Researcher: The target is a bacterial Rieske domain-containing protein, with this sequence: MQRRNFLRLCAASAASGAAPALAADATAHFYARARLVDDSGAPLHARSIAPHRNLVFHYPYATTPCFLLNLGRPAIGATRLRTADRRDYAWQGGVGAGRSIVAYSAICAHQLSYPTREISFISYRRETSARNPHGNVIHCCSEHSQYDPAAGGRVVAGPAPQPLAAILLEHDAASDELVALGTLGGEMFNQFFRKYEFRLALEHTGAARRAVSGSATVTALENYCRQQVKC

The starting design is an 81-residue minibinder: MESLADKILKEFKEMLKFYIPNKKFSKKFFKKLRKLIKEFLKTESIEAARKIRKYLSKYVDIDLDDQFIMEILYRVIFENR

Computed backbone of the complex, before any changes:
Amino acid sequence: MQRRNFLRLCAASAASGAAPALAADATAHFYARARLVDDSGAPLHARSIAPHRNLVFHYPYATTPCFLLNLGRPAIGATRLRTADRRDYAWQGGVGAGRSIVAYSAICAHQLSYPTREISFISYRRETSARNPHGNVIHCCSEHSQYDPAAGGRVVAGPAPQPLAAILLEHDAASDELVALGTLGGEMFNQFFRKYEFRLALEHTGAARRAVSGSATVTALENYCRQQVKC
Amino acid sequence: MESLADKILKEFKEMLKFYIPNKKFSKKFFKKLRKLIKEFLKTESIEAARKIRKYLSKYVDIDLDDQFIMEILYRVIFENR
Repeated sequence: MQRRNFLRLCAASAASGAAPALAADATAHFYARARLVDDSGAPLHARSIAPHRNLVFHYPYATTPCFLLNLGRPAIGATRLRTADRRDYAWQGGVGAGRSIVAYSAICAHQLSYPTREISFISYRRETSARNPHGNVIHCCSEHSQYDPAAGGRVVAGPAPQPLAAILLEHDAASDELVALGTLGGEMFNQFFRKYEFRLALEHTGAARRAVSGSATVTALENYCRQQVKC
Repeated sequence: MESLADKILKEFKEMLKFYIPNKKFSKKFFKKLRKLIKEFLKTESIEAARKIRKYLSKYVDIDLDDQFIMEILYRVIFENR
């Protein structure tokens, strides 16, 4: 009897170009595929993503926001990371021709702050600050968790107990299009839905956990959110 | 003319009514809440919003966070700037 789970993992991982590593990774979770598209519904091309810009899309659920970033340089390659419950995993780096395109859950791993239409405590910051002398971090201003997007969302400062979950992206070299396939690392989705249950049900007409499939619209954070908190 | 603090207080009253529709709150509760809102308006800081969250958490069983409190504050502030 064929091992259906292995075949399913290999097929999804082959699309990402990391089949053997992802097939063995206990922190990998594959969801419905979603092509990243712009506001007009046209496929987003990796080369069109400006460096250091804060971009947001929803994946794998209709209400779970993610950051999409072009680092402007290659991400660090295979990076060893650990979840809060001590599961080890290896992040394989960025995608795109320059290996500079990365995506992460935008749900802060400390206390679940996330970008909303009104305000966001969490965003990518290129600039240095008093709390971040090096810049180029995803920074949550609630309690100052800071994550390195070039190193798999690794915590570099503050109280977060684990990295941001990475969004697994597939880049098609011929079309230059991007597809979200799943997550890698410690998902915060059950805690997120539990914490925000009534708010999300009100805002999304009872469809908060609706799976994203087909496409996911990418929007600049400054158009998505009325205010980004700076710290 | 209704002050910005009073407009914000109305928004908090609507939130409390939505999440805890059967609970009545005292005049003292709203007086203190209004004072904390006025303090927030001076700095618009996370720290001031956190004081509002901590105060509300003493009286309500819903899981509040600082970001949700700031959303309520800025929903009113954005419409009145």

Where do they meet?

Modeller: The structures and outcomes here are all computed predictions, with no experimental measurement behind them. Binder helix 4 lies along a target loop, where its Gln67 hydrogen-bonds to the backbone of target Tyr114 and Ile119. Helix 1 rests against target Phe198 and Leu202, helix 3 reaches target Phe121, Cys141 and Ser142, and binder carboxylates pair with target Lys195, Arg199 and Arg226.

Researcher: Call the best binder so far the parent sequence. Can Phe78Leu be regarded as beneficial for engaging the target?

Modeller: No, it is predicted to be inconsequential. Both side chains lean on target Arg226 from helix 4, suggesting that this contact does not need a ring. Phe78 stays.

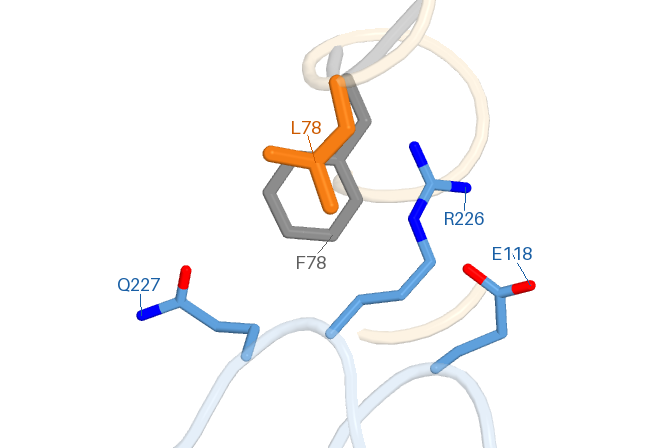
Phe78Leu, with the old side chain gray, the new one orange, and target Glu118, Arg226 and Gln227 blue. Dashes in these pictures mark polar contacts in a single prediction; a bond that most other predictions lack is treated as absent in the text.

Researcher: Is Glu44Gly a gain, a loss or neutral for binding?

Modeller: A predicted loss. Binder Glu44 sits in a loop without lasting target contact, and the glycine design cannot be placed reliably. Contacts do not explain this, though glycine may loosen the loop. Glu44 stays.

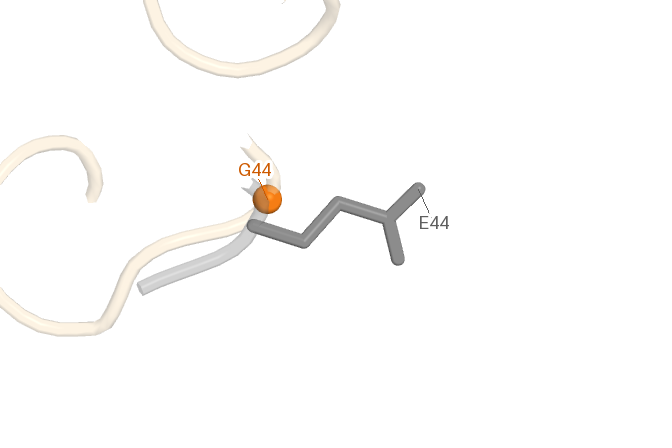
Glu44Gly, with no target residue near enough to draw.

Researcher: Does Gln67Glu bind better or worse than the parent sequence?

Modeller: Far worse, as modelled. Binder Gln67 bonds to the target backbone and lies against target Phe121, whereas glutamate yields no dependable binding arrangement. It probably fails because it cannot donate hydrogen bonds and brings charge into a close-fitting site. Gln67 stays.

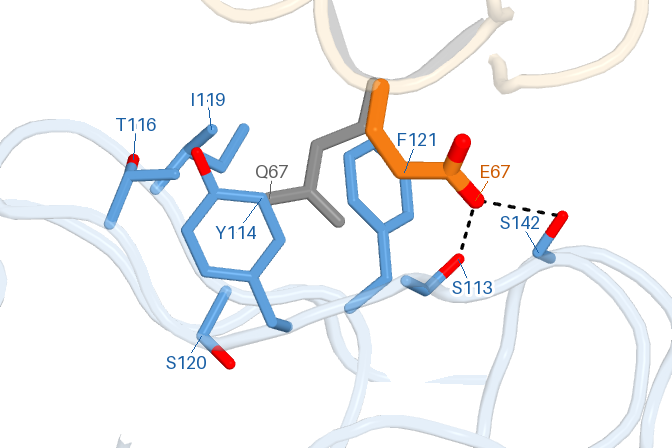
Gln67Glu among target Tyr114, Ile119 and Phe121.

Researcher: Can Asp65Asn be considered beneficial?

Modeller: Yes, predicted binding improves. In the loop before helix 4, aspartate forms a salt bridge with target Lys195 and a hydrogen bond to target Tyr196. Asparagine trades these for hydrogen bonds to target Ser113 and the backbone of target Gln111, plausibly because its amide can donate as well as accept. Elsewhere, binder Met15 gains contact with target Phe198, and binder Phe18 shifts from target Leu202 to Glu197 and Ala201. This design becomes the parent sequence.

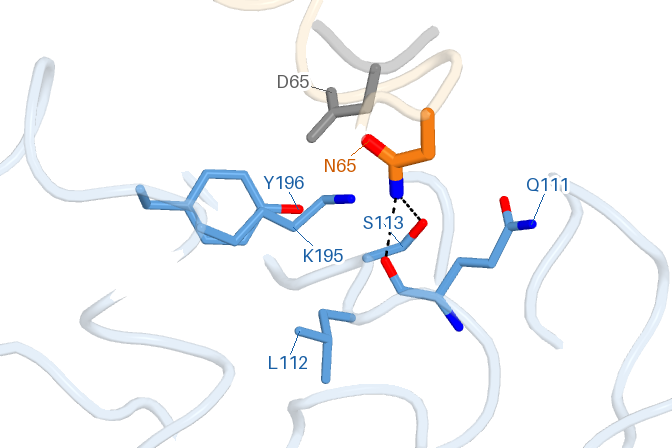
Asp65Asn beside target Gln111, Ser113, Lys195 and Tyr196.

Researcher: Label Glu71Pro as gain, loss or neutral.

Modeller: A large predicted loss. Binder Glu71 hydrogen-bonds to target Tyr114 and pairs with target Arg199, but with proline the complex is uncertain. Lacking a backbone amide hydrogen, proline likely disrupts helix 4. It is not kept.

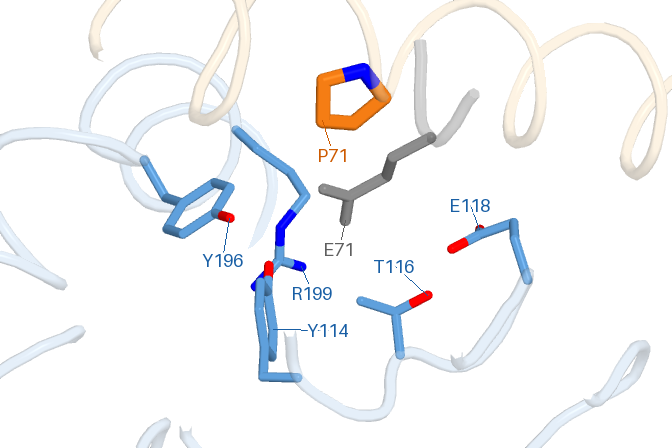
Glu71Pro, laid onto the earlier design's pose, near target Tyr114, Thr116 and Arg199.

Researcher: Does Asp63Asn leave binding better or worse?

Modeller: Worse, by prediction. This binder loop residue keeps its backbone hydrogen bond to target Lys195 but loses the salt bridge, which suggests that the charge matters. Asp63 stays.

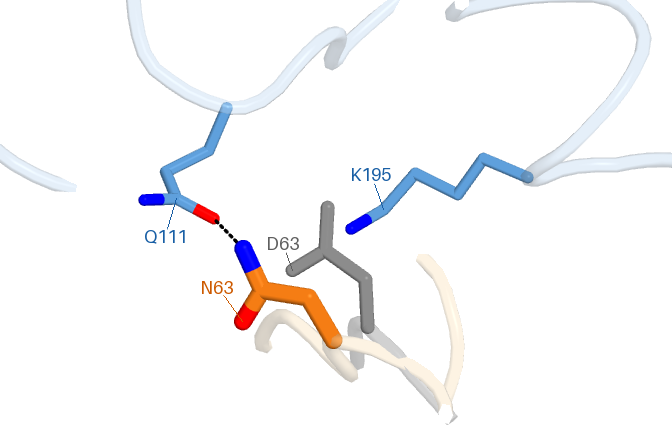
Asp63Asn beside target Gln111 and Lys195.

Researcher: Is Met70Tyr beneficial for engagement?

Modeller: No, its computed effect is negligible. Tyrosine touches target Ile119 and Phe121 from helix 4, as methionine does, so the ring apparently offers no net advantage. The parent sequence is unchanged.

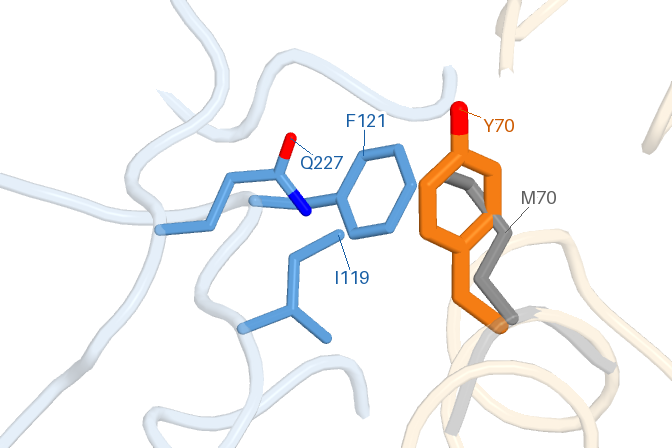
Met70Tyr near target Ile119, Phe121 and Gln227.

Researcher: Is Met70Ala a gain, a loss or neutral?

Modeller: A large predicted gain. Alanine still touches target Ile119 and Phe121, while binder Gln67 gains hydrogen bonds to the backbone of both, and binder Asp66 gains one to target Ser142. A small side chain may let helix 4 settle against the loop in a way that methionine and tyrosine do not. The parent sequence now carries Asp65Asn + Met70Ala.

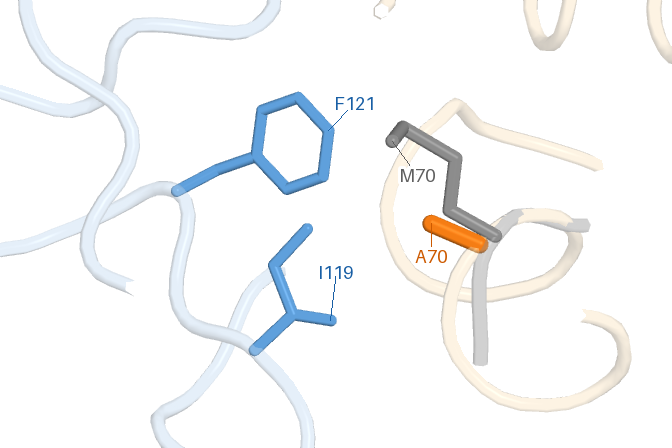
Met70Ala beside target Ile119 and Phe121.

Researcher: Tell me whether Arg75Lys binds better or worse.

Modeller: Worse, in the prediction. On helix 4, arginine lies against target Glu118, though near the like charge of target Arg199. Lysine contacts target Arg199 instead, so it may give up a favorable neighbor while keeping the repulsion. Arg75 stays.

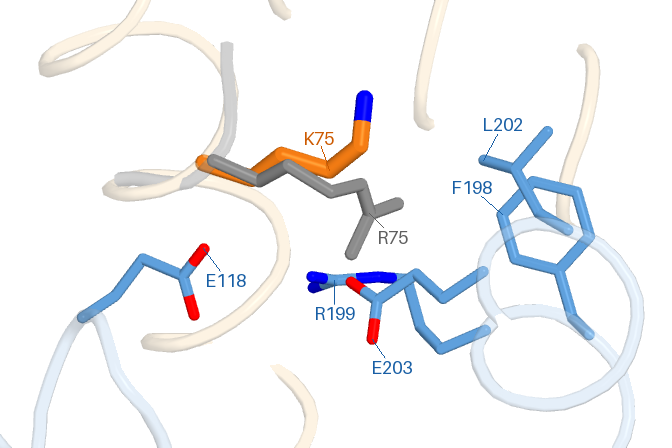
Arg75Lys near target Glu118 and Arg199.

Researcher: Can Phe68Leu be regarded as beneficial?

Modeller: No, expected binding is about equal. Phenylalanine on helix 4 touches target Lys195 and Tyr196, and leucine keeps only the latter. Binder Asn65 also swaps its hydrogen bond from target Ser113 to Tyr196, so the changes may balance. Phe68 stays.

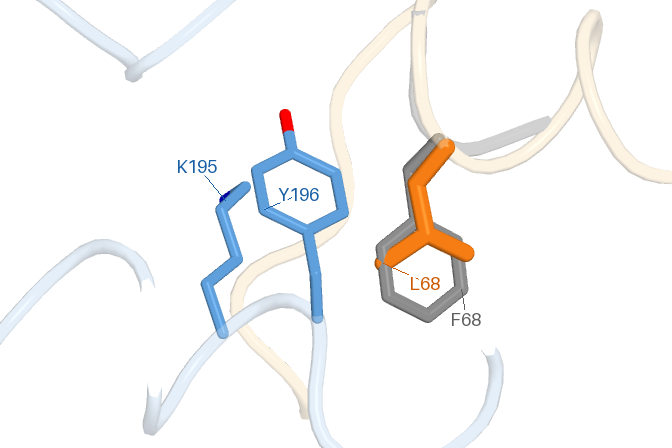
Phe68Leu beside target Lys195 and Tyr196.

Researcher: How would you label Asn65Thr: gain, loss or neutral?

Modeller: A large computed loss. Threonine still touches target Gln111 but loses the hydrogen bonds to its backbone and to target Ser113. Binder Asp66 also loses its bond to target Ser142. The short, branched side chain probably cannot match the amide's reach. Asn65 stays.

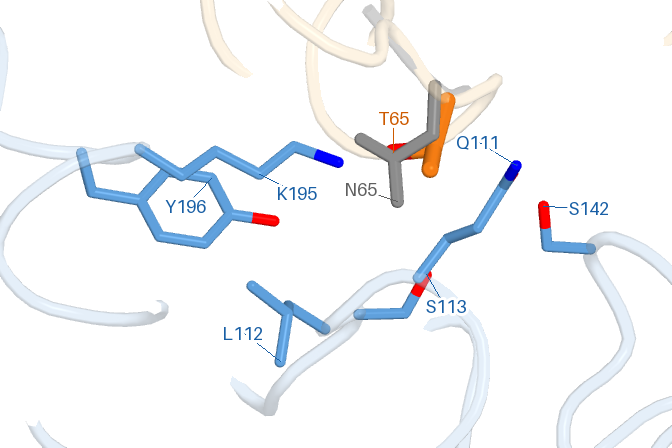
Asn65Thr near target Gln111, Ser113 and Ser142.

Researcher: Is Arg50Thr better or worse than the parent sequence?

Modeller: Predicted binding is worse. Arg50, on binder helix 3, only grazes target Cys141 and Ser142, and threonine makes no persistent contact. The bond from binder Asp66 to target Ser142 also disappears, so arginine may support it indirectly. Arg50 stays.

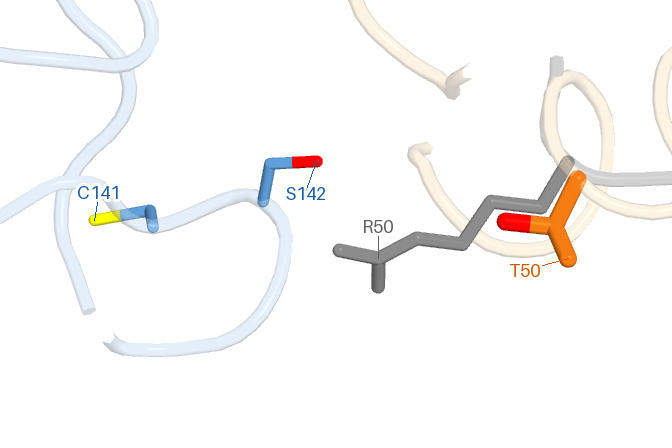
Arg50Thr near target Cys141 and Ser142.

Researcher: Does Glu71Ser benefit engagement?

Modeller: No, it is modelled as inconsequential. Glutamate touches target Tyr196 and forms a salt bridge with target Arg199, while serine only brushes the target. The bridge thus seems dispensable, which supports backbone disruption as the trouble with proline. Glu71 stays.

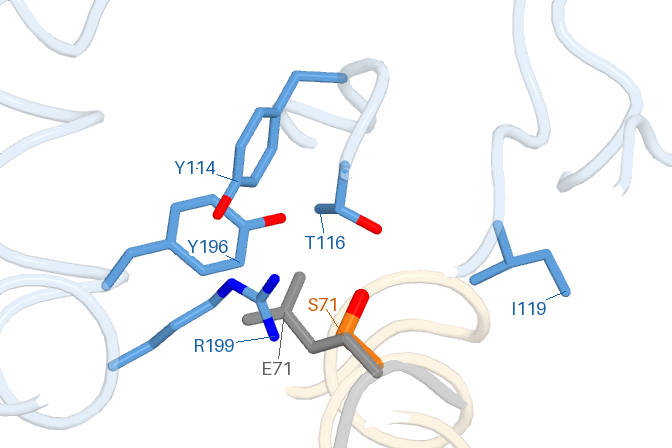
Glu71Ser among target Thr116, Ile119, Tyr196 and Arg199.

Researcher: Label Asp66Gln as gain, loss or neutral.

Modeller: A large predicted loss. On helix 4, glutamine keeps the contact with target Phe121 but loses the hydrogen bond to target Ser142, perhaps because it is too long. A new salt bridge between binder Arg53 and target Glu143 does not make up for it. Asp66 stays.

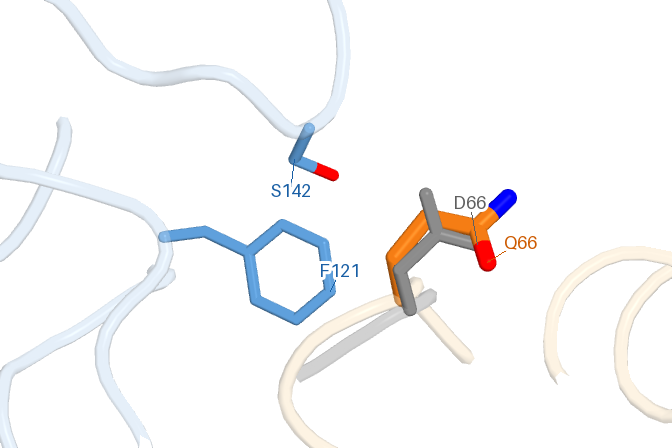
Asp66Gln beside target Phe121 and Ser142.

Researcher: Does Glu14Trp leave binding better or worse?

Modeller: Worse, as computed. Both side chains meet target Phe198 from helix 1. Binder Ile46 loses touch with target Val229, but other contacts appear, so the interface offers no clear explanation. Glu14 stays.

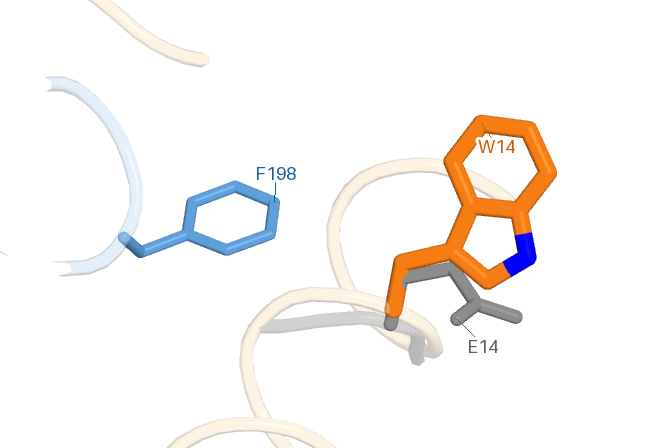
Glu14Trp beside target Phe198.

Researcher: Can Asp63Asn be regarded as beneficial now that the parent sequence has Ala70?

Modeller: No, it is predicted to be strongly detrimental. The backbone hydrogen bond to target Lys195 again survives, but both the salt bridge and the packing against that lysine go. The larger penalty suggests that this parent sequence depends more on the pairing. Asp63 stays.

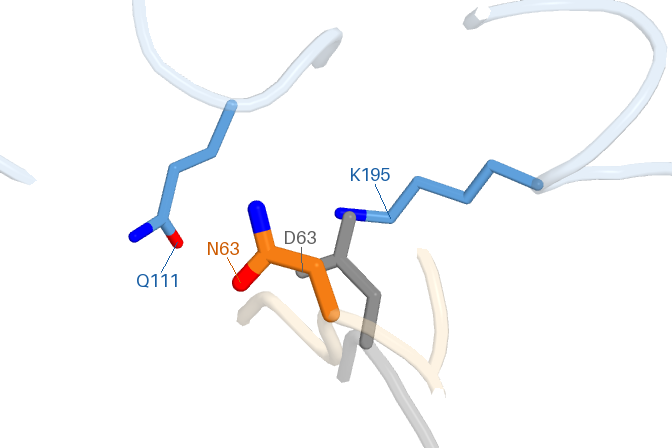
Asp63Asn with target Gln111 and Lys195.

Researcher: Which design is best overall?

Modeller: Asp65Asn + Met70Ala, which has a confidently modelled interface and is predicted to bind far better than the start: MESLADKILKEFKEMLKFYIPNKKFSKKFFKKLRKLIKEFLKTESIEAARKIRKYLSKYVDIDLNDQFIAEILYRVIFENR

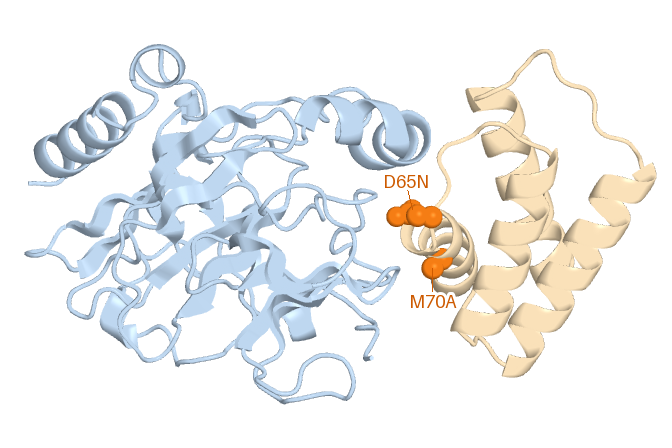
The whole final complex, with the target pale blue, the binder pale orange and the side chains that differ from the start as orange spheres.

Researcher: What does this target want from a binder?

Modeller: The predictions favor precisely fitted polar side chains where binder helix 4 begins. They call for a negative charge at 63 facing target Lys195, asparagine at 65 for target Gln111 and Ser113, aspartate at 66 for target Ser142, and glutamine at 67 for the backbone of target Tyr114, Ile119 and Phe121. A small residue at 70 appears to let that network form. Around it, binder helix 1 covers target Phe198, and arginine is preferred to the alternatives tried at binder positions 50 and 75.

The binder tolerates leucine at 68 or 78 and serine at 71. The predictions argue against proline within helix 4, glycine at 44 and tryptophan at 14, and against even similar-looking replacements at 63, 65, 66 and 67 that alter charge, reach or hydrogen bonding.